The target was an RNA 2',3'-cyclic phosphodiesterase from Syntrophomonas. Its site spanned strands and neighbouring loops, combining a hydrophobic patch with many arginines, and a 72-residue minibinder met it with two helices.

Target sequence: MRTFLAISVPDEVRMLAQETKEKIAAARVNIKWVEYENYHLTVKFLGDVTDEKVQQIRKLMQTVGDNCPAFQLRINGLGFFPNRFRPRIIWLGMGGELDKAQFLGNRVDNYLYELGFEPEKQHRFHLTLGRIRCDIDTAKTLERAAASKMNPISFTVDEFYLMESILRPEGPVYKRIDSFKLNG

Starting binder: GPMTRAELEAEDERLYRRHAAVLNRLDARDRAIEAARRGGTREERRASEEDNEEDHRLMNQMLKLREQIANA

Co-folded model of the target and the binder:
């Protein structure tokens, strides 16, 4: 099965992402949007794993959860990647306790290295809203559509999830396999 | 030792080009699947998953690299 580790975002953040999408969508730029139910922060892609390896991952991630503290994240504003002049990705940036977020990513990498997973090393969490599918002359239109200041939202990360990615004709479906509380 | 600012900027440019290539593959594949009106084959869907994973990794690397450039 195809799997990844993820942090869920609360409904307040999903609603902010949806409102931001709707504001930008009014500009009629061709964008492939992430579905409302699919908003998440990716920790690590695991690729194809056997059922046996899934059970080994679950056990190791339970230990990671027991040794990592919960932490606060903050929505830090709307971003255009790789830059605002030739944007390709629309995303929400994360602030807050980024040192604890990096620590979680590092511990995941360290434990999964024993199962043959390459470390990511860089754990800059971000919330992807969509991928821009049109020409290079969209930047000013997108900036105008997104000019409003965004009120900061803070939320607690106190667990992370093992997810299955199931591809369907209408797009990916993500199913929770397990969850791991941050008790450290 | 640690990379100089010039070395960091050169690496950022290399990653920028690689990231653009990944996104161009994703867009082209999406358009081909849509034009065919059949949905993606297993192979096409797998290739798109791999490209989405690479997009994520490159974005994380570039975000970290740009933080380093700002502090250099």

All structures and binding outcomes here were computed, and none was measured experimentally.

At the start, helix 1 of the binder presented acidic side chains to target K32, R88, R131 and R133. Helix 2 ran from target L167 and R2, past F45, to F81, W91 and R124. Each design made substitutions in the incumbent, the best binder so far.

Relative to the incumbent, M59S greatly weakened the predicted association with the target. Binder M59, on helix 2, had nestled against target F81, I89, W91 and H126, and the serine variant could not be placed reliably. A small polar side chain probably could not fill this largely hydrophobic hollow.

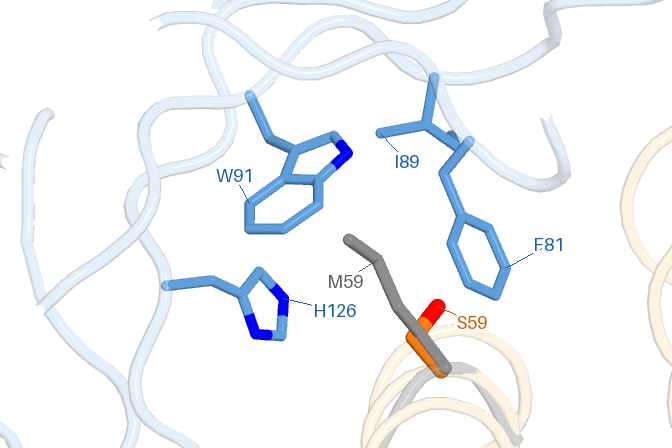
M59S laid onto the earlier pose beside target F81, I89, W91 and H126, with the old side chain gray, the new one orange and target residues blue. Throughout, dashed lines are the polar contacts of just the one model drawn; the text counts only contacts that most of the models share.

The design with R31H and E49D was classed as strongly affinity-reducing in the prediction. Binder R31, on helix 1, had hydrogen-bonded to the backbone of target R133. On helix 2, E49 had formed a salt bridge with target R2, hydrogen-bonded to S165 and touched L167. No dependable binding mode emerged. The shorter replacements may have fallen short of these partners, though their effects could not be separated.

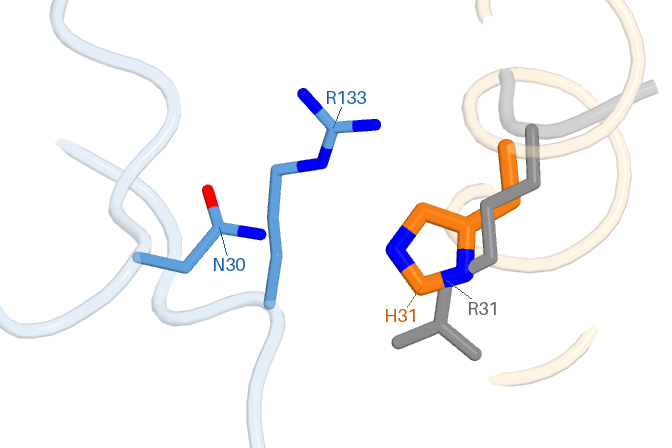
R31H laid onto the earlier pose, with target N30 and R133.

As for D27N, the binder ended up with better predicted binding. On helix 1, D27 had formed salt bridges with target R88 and R131. N27 instead hydrogen-bonded to R131 and the I132 backbone and lay against R133, while binder D30 exchanged its bridge to target K32 for one to R133. An amide can donate hydrogen bonds as well as accept them, which may have suited the nearby backbone. This design became the incumbent.

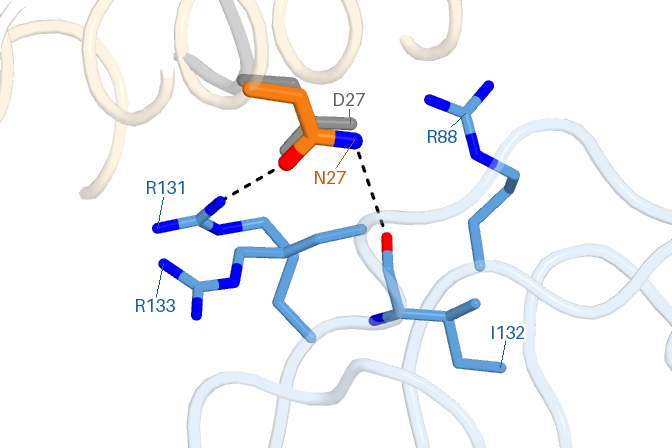
D27N with target R88, R131, I132 and R133.

The computed verdict on H56N with R66Q was that binding weakened sharply. On helix 2, H56 had rested against target T42, F45 and H126, and R66 had hydrogen-bonded to the backbone of target P82. The variant's placement was uncertain. Losing the histidine ring, the arginine's reach or both could have been responsible.

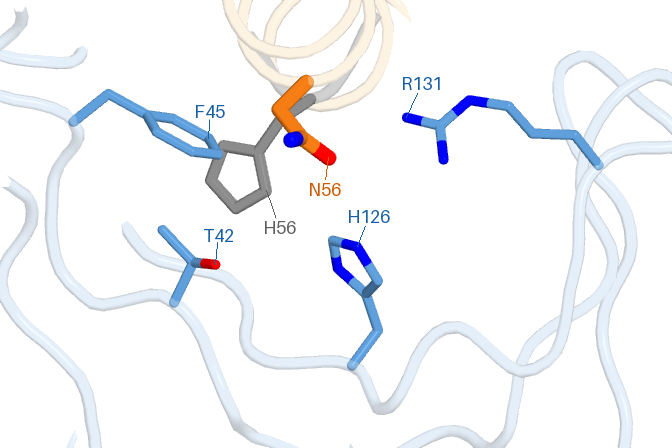
H56N with target T42, F45, H126 and R131.

R45I against the incumbent was a tie in predicted binding. Isoleucine at this helix 2 position met target L167, R168 and P169 just as arginine had, suggesting that the loop there needed a hydrocarbon surface more than a charge. Ties were not carried forward, so R45 stayed.

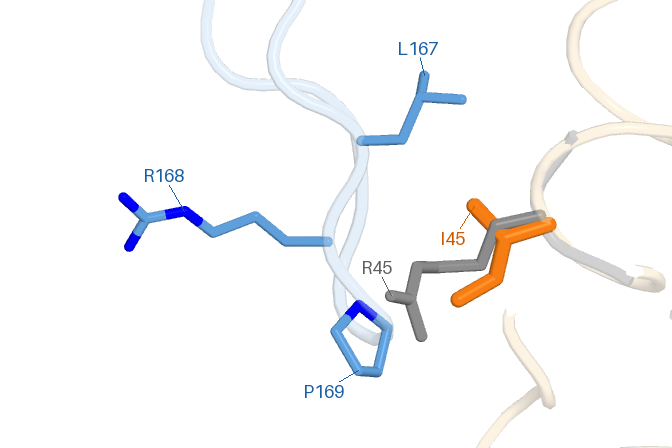
R45I with target L167, R168 and P169.

The modelled outcome of L26Q with E53I was essentially no change in engagement. On helix 1, Q26 kept the leucine's contact with target R131. On helix 2, I53 stayed against target F45 but gave up the glutamate's salt bridge to R2. Binder E50 paired with that arginine instead, possibly compensating.

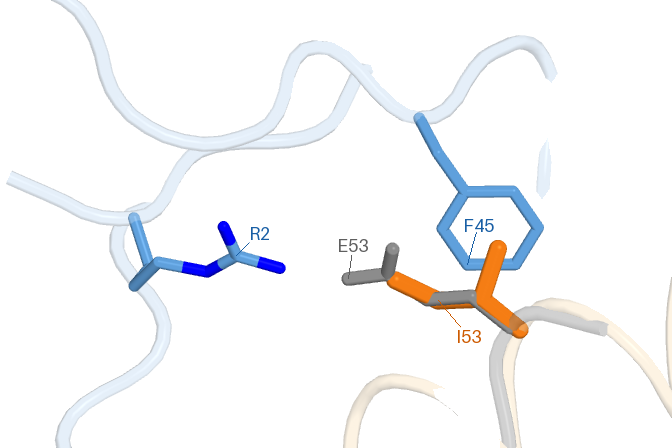
E53I with target R2 and F45.

Compared with the incumbent, R46E did not appreciably alter the predicted association. Binder R46, on helix 2, had bridged to target D48 and touched L167, but sat close to the like charge of target R2. E46 only grazed L167, and binder E49 lost its polar links to target R2 and S165. Relief of repulsion may have offset these losses.

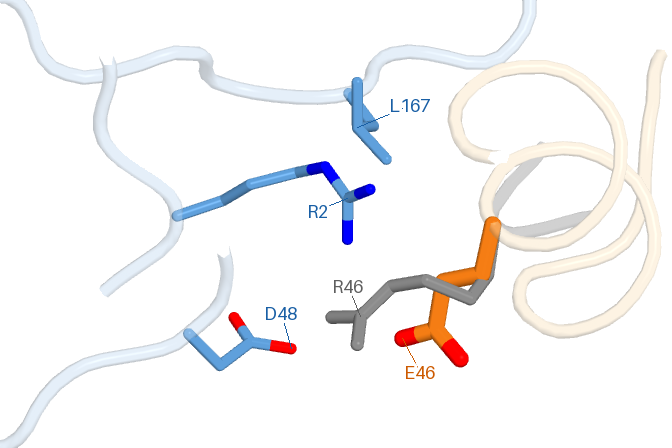
R46E with target R2, D48 and L167.

The substitution D30I was classed as causing a large drop in predicted affinity. On helix 1, D30 had formed salt bridges with target R131 and R133, whereas I30 scarcely reached R133. Binder L26 and N27 also lost hold of R131, which now paired with binder D55. The aspartate seemed to have kept these arginines arranged along helix 1.

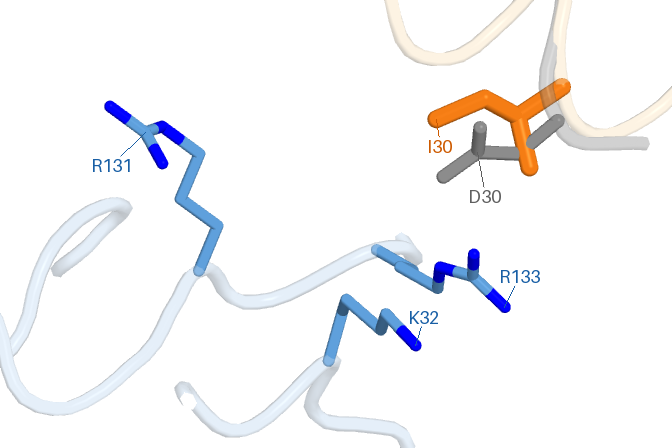
D30I with target K32, R131 and R133.

With E34Y and D55W, the binder was predicted to end up binding far worse. E34, on helix 1, had paired with target R133, and D55, on helix 2, had lain against target I89. No reliable complex was obtained. Tyrosine removed a complementary charge and tryptophan may have crowded the interface, but neither was tested alone.

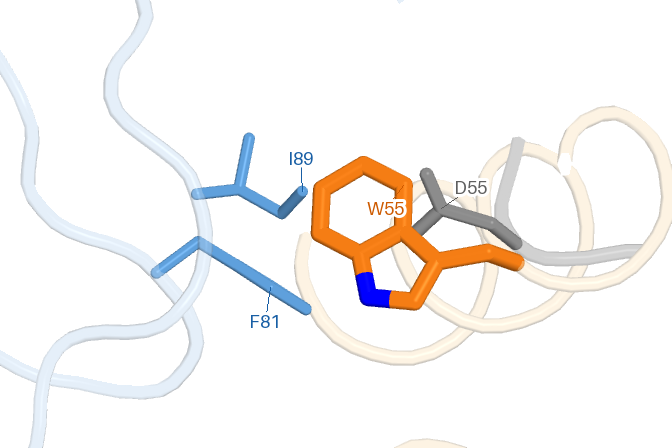
D55W laid onto the earlier pose, with target F81 and I89.

The computed expectation for N27E with E34K was weaker binding. Binder E27 lost the asparagine's hydrogen bonds to target R131 and I132 and only brushed R133. Binder K34 lost the glutamate's salt bridge to R133 and found no steady partner. Both substitutions loosened contact with the same target segment, and new contacts from helix 2 apparently did not make up for it.

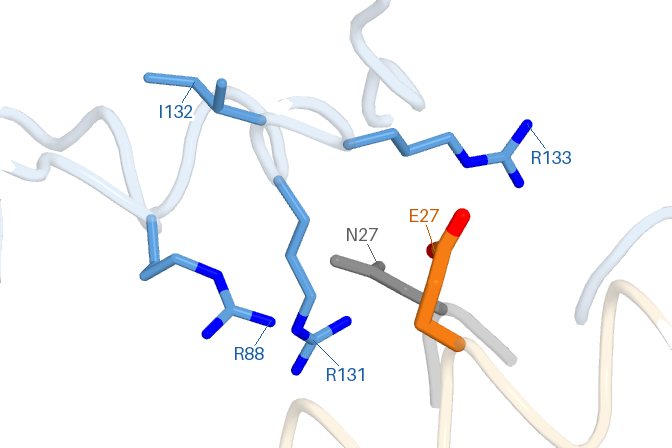
N27E with target R88, R131, I132 and R133.

For N52L with R57F versus the incumbent, the predicted advantage went to the incumbent. On helix 2, position 52 remained at the fringe of target R131 with either side chain. Binder R57 had formed a salt bridge with target E120, which F57 merely skimmed. The lost charge pair was a plausible cause, although N52L could have contributed.

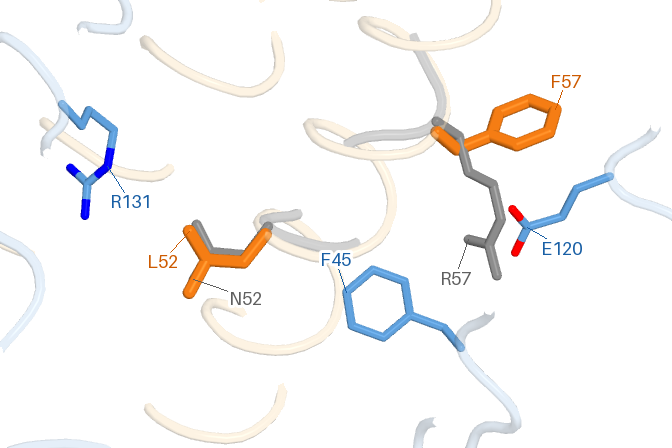
R57F and N52L with target F45, E120 and R131.

The outcome of R46K with E53I for predicted engagement was little change. Binder K46 preserved both the bridge to target D48 and the closeness to positively charged R2. Binder I53 again kept target F45 and lost the bridge to R2, this time without E50 stepping in, which suggested that this bridge was dispensable.

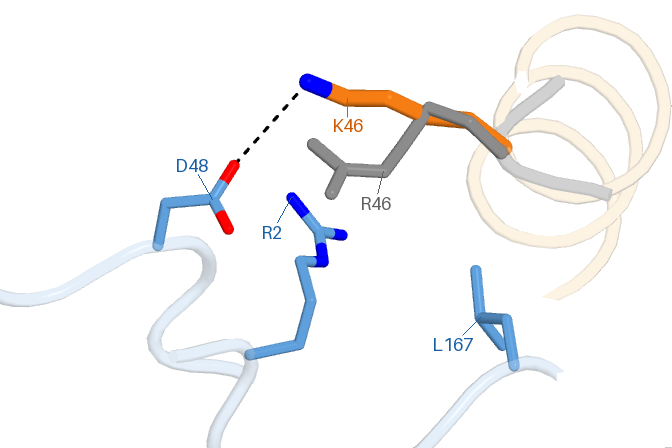
R46K with target R2, D48 and L167.

Relative to the incumbent, R45L with D55E strengthened the predicted association. Binder L45 still lay against target L167, R168 and P169, and binder E55 against target I89. Elsewhere, binder L23 gained contact with target R131, and binder N60 hydrogen-bonded to the target R124 backbone, a bond also seen in designs that had not improved. The contacts did not clearly explain the gain, and neither substitution could be credited alone. Both joined D27N in the new incumbent.

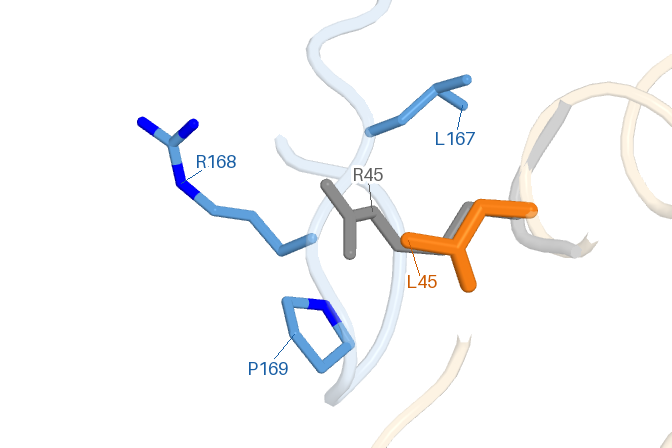
R45L with target L167, R168 and P169.

The pair Y16I and R46F was computed to be affinity-reducing. On helix 1, I16 kept the tyrosine's contact with target P82. Binder F46 lost the arginine's contacts with target D48 and R2 and made no lasting replacement, while binder N60 lost its bond to the target R124 backbone. Since R46E had shed the D48 bridge without evident cost, that loss alone was an unconvincing explanation.

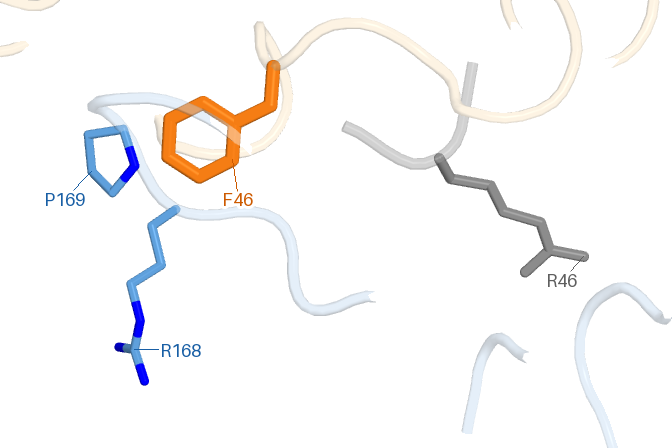
R46F with target R168 and P169, the old binder laid onto the new pose.

As for L26Q with N60S, the binder was predicted to bind about as well as before. Binder Q26 again stayed against target R131. On helix 2, N60 had hydrogen-bonded to target H126 and the R124 backbone, whereas S60 made only glancing contact with these residues and Q122. Binder Q61 and L63 gained contacts on the same loop, perhaps covering the loss.

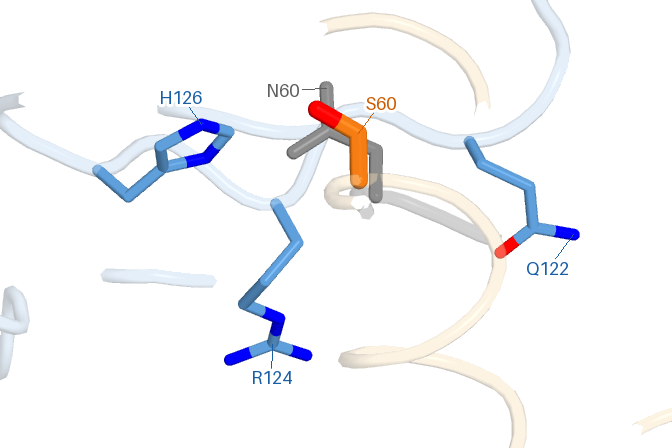
N60S with target Q122, R124 and H126.

The prediction for D30E with E55R was much weaker binding. Binder D30 had bridged target R131 and R133, and binder E55 had touched target I89. The variant could not be positioned with confidence. A longer acid may have spoiled the salt-bridge geometry, or the added arginine may have been repelled by the basic surface.

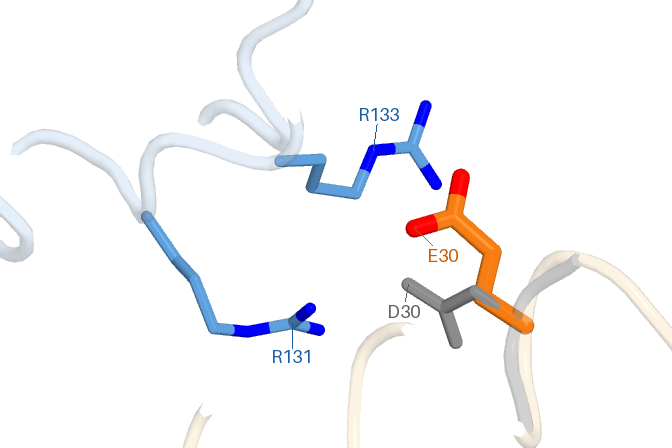
D30E laid onto the earlier pose, with target R131 and R133.

The best design overall carried D27N, R45L and D55E. It was predicted to bind far better than the starting binder, and its interface was modelled with confidence.

Final binder: GPMTRAELEAEDERLYRRHAAVLNRLNARDRAIEAARRGGTREELRASEEDNEEEHRLMNQMLKLREQIANA

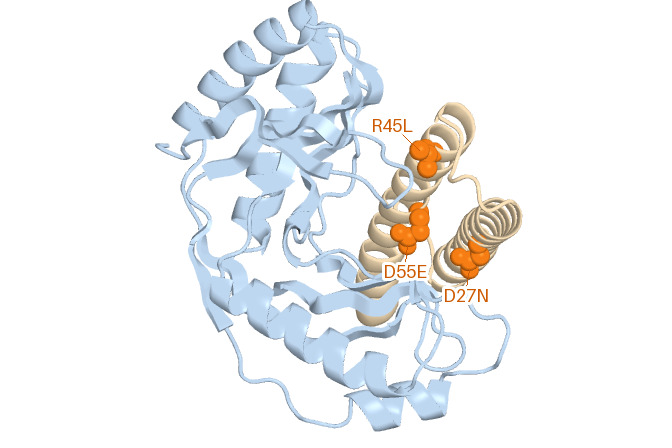
The final complex, with the target pale blue, the binder pale orange and the side chains changed by D27N, R45L and D55E as orange spheres.

Taken together, the predictions favored a hydrophobic anchor flanked by well-placed polar groups. The clearest requirements were a long nonpolar side chain, methionine, at binder position 59 against target F81, W91 and H126, and aspartate at 30 against target R131 and R133. At 27, a neutral amide reaching the target backbone outdid aspartate, even among arginines. Leucine at 45 and glutamate at 55 were favored as a pair. Evidence from paired substitutions, and so less certain, supported keeping binder E34 for target R133, H56 for the surface around target F45, and R57 for target E120. Binder positions 26, 46, 53 and 60 tolerated some change. The predictions argued against a small polar residue at 59 or a hydrophobic one at 30 and, more tentatively, against removing the acid at 34 or placing a bulky or positive side chain at 55.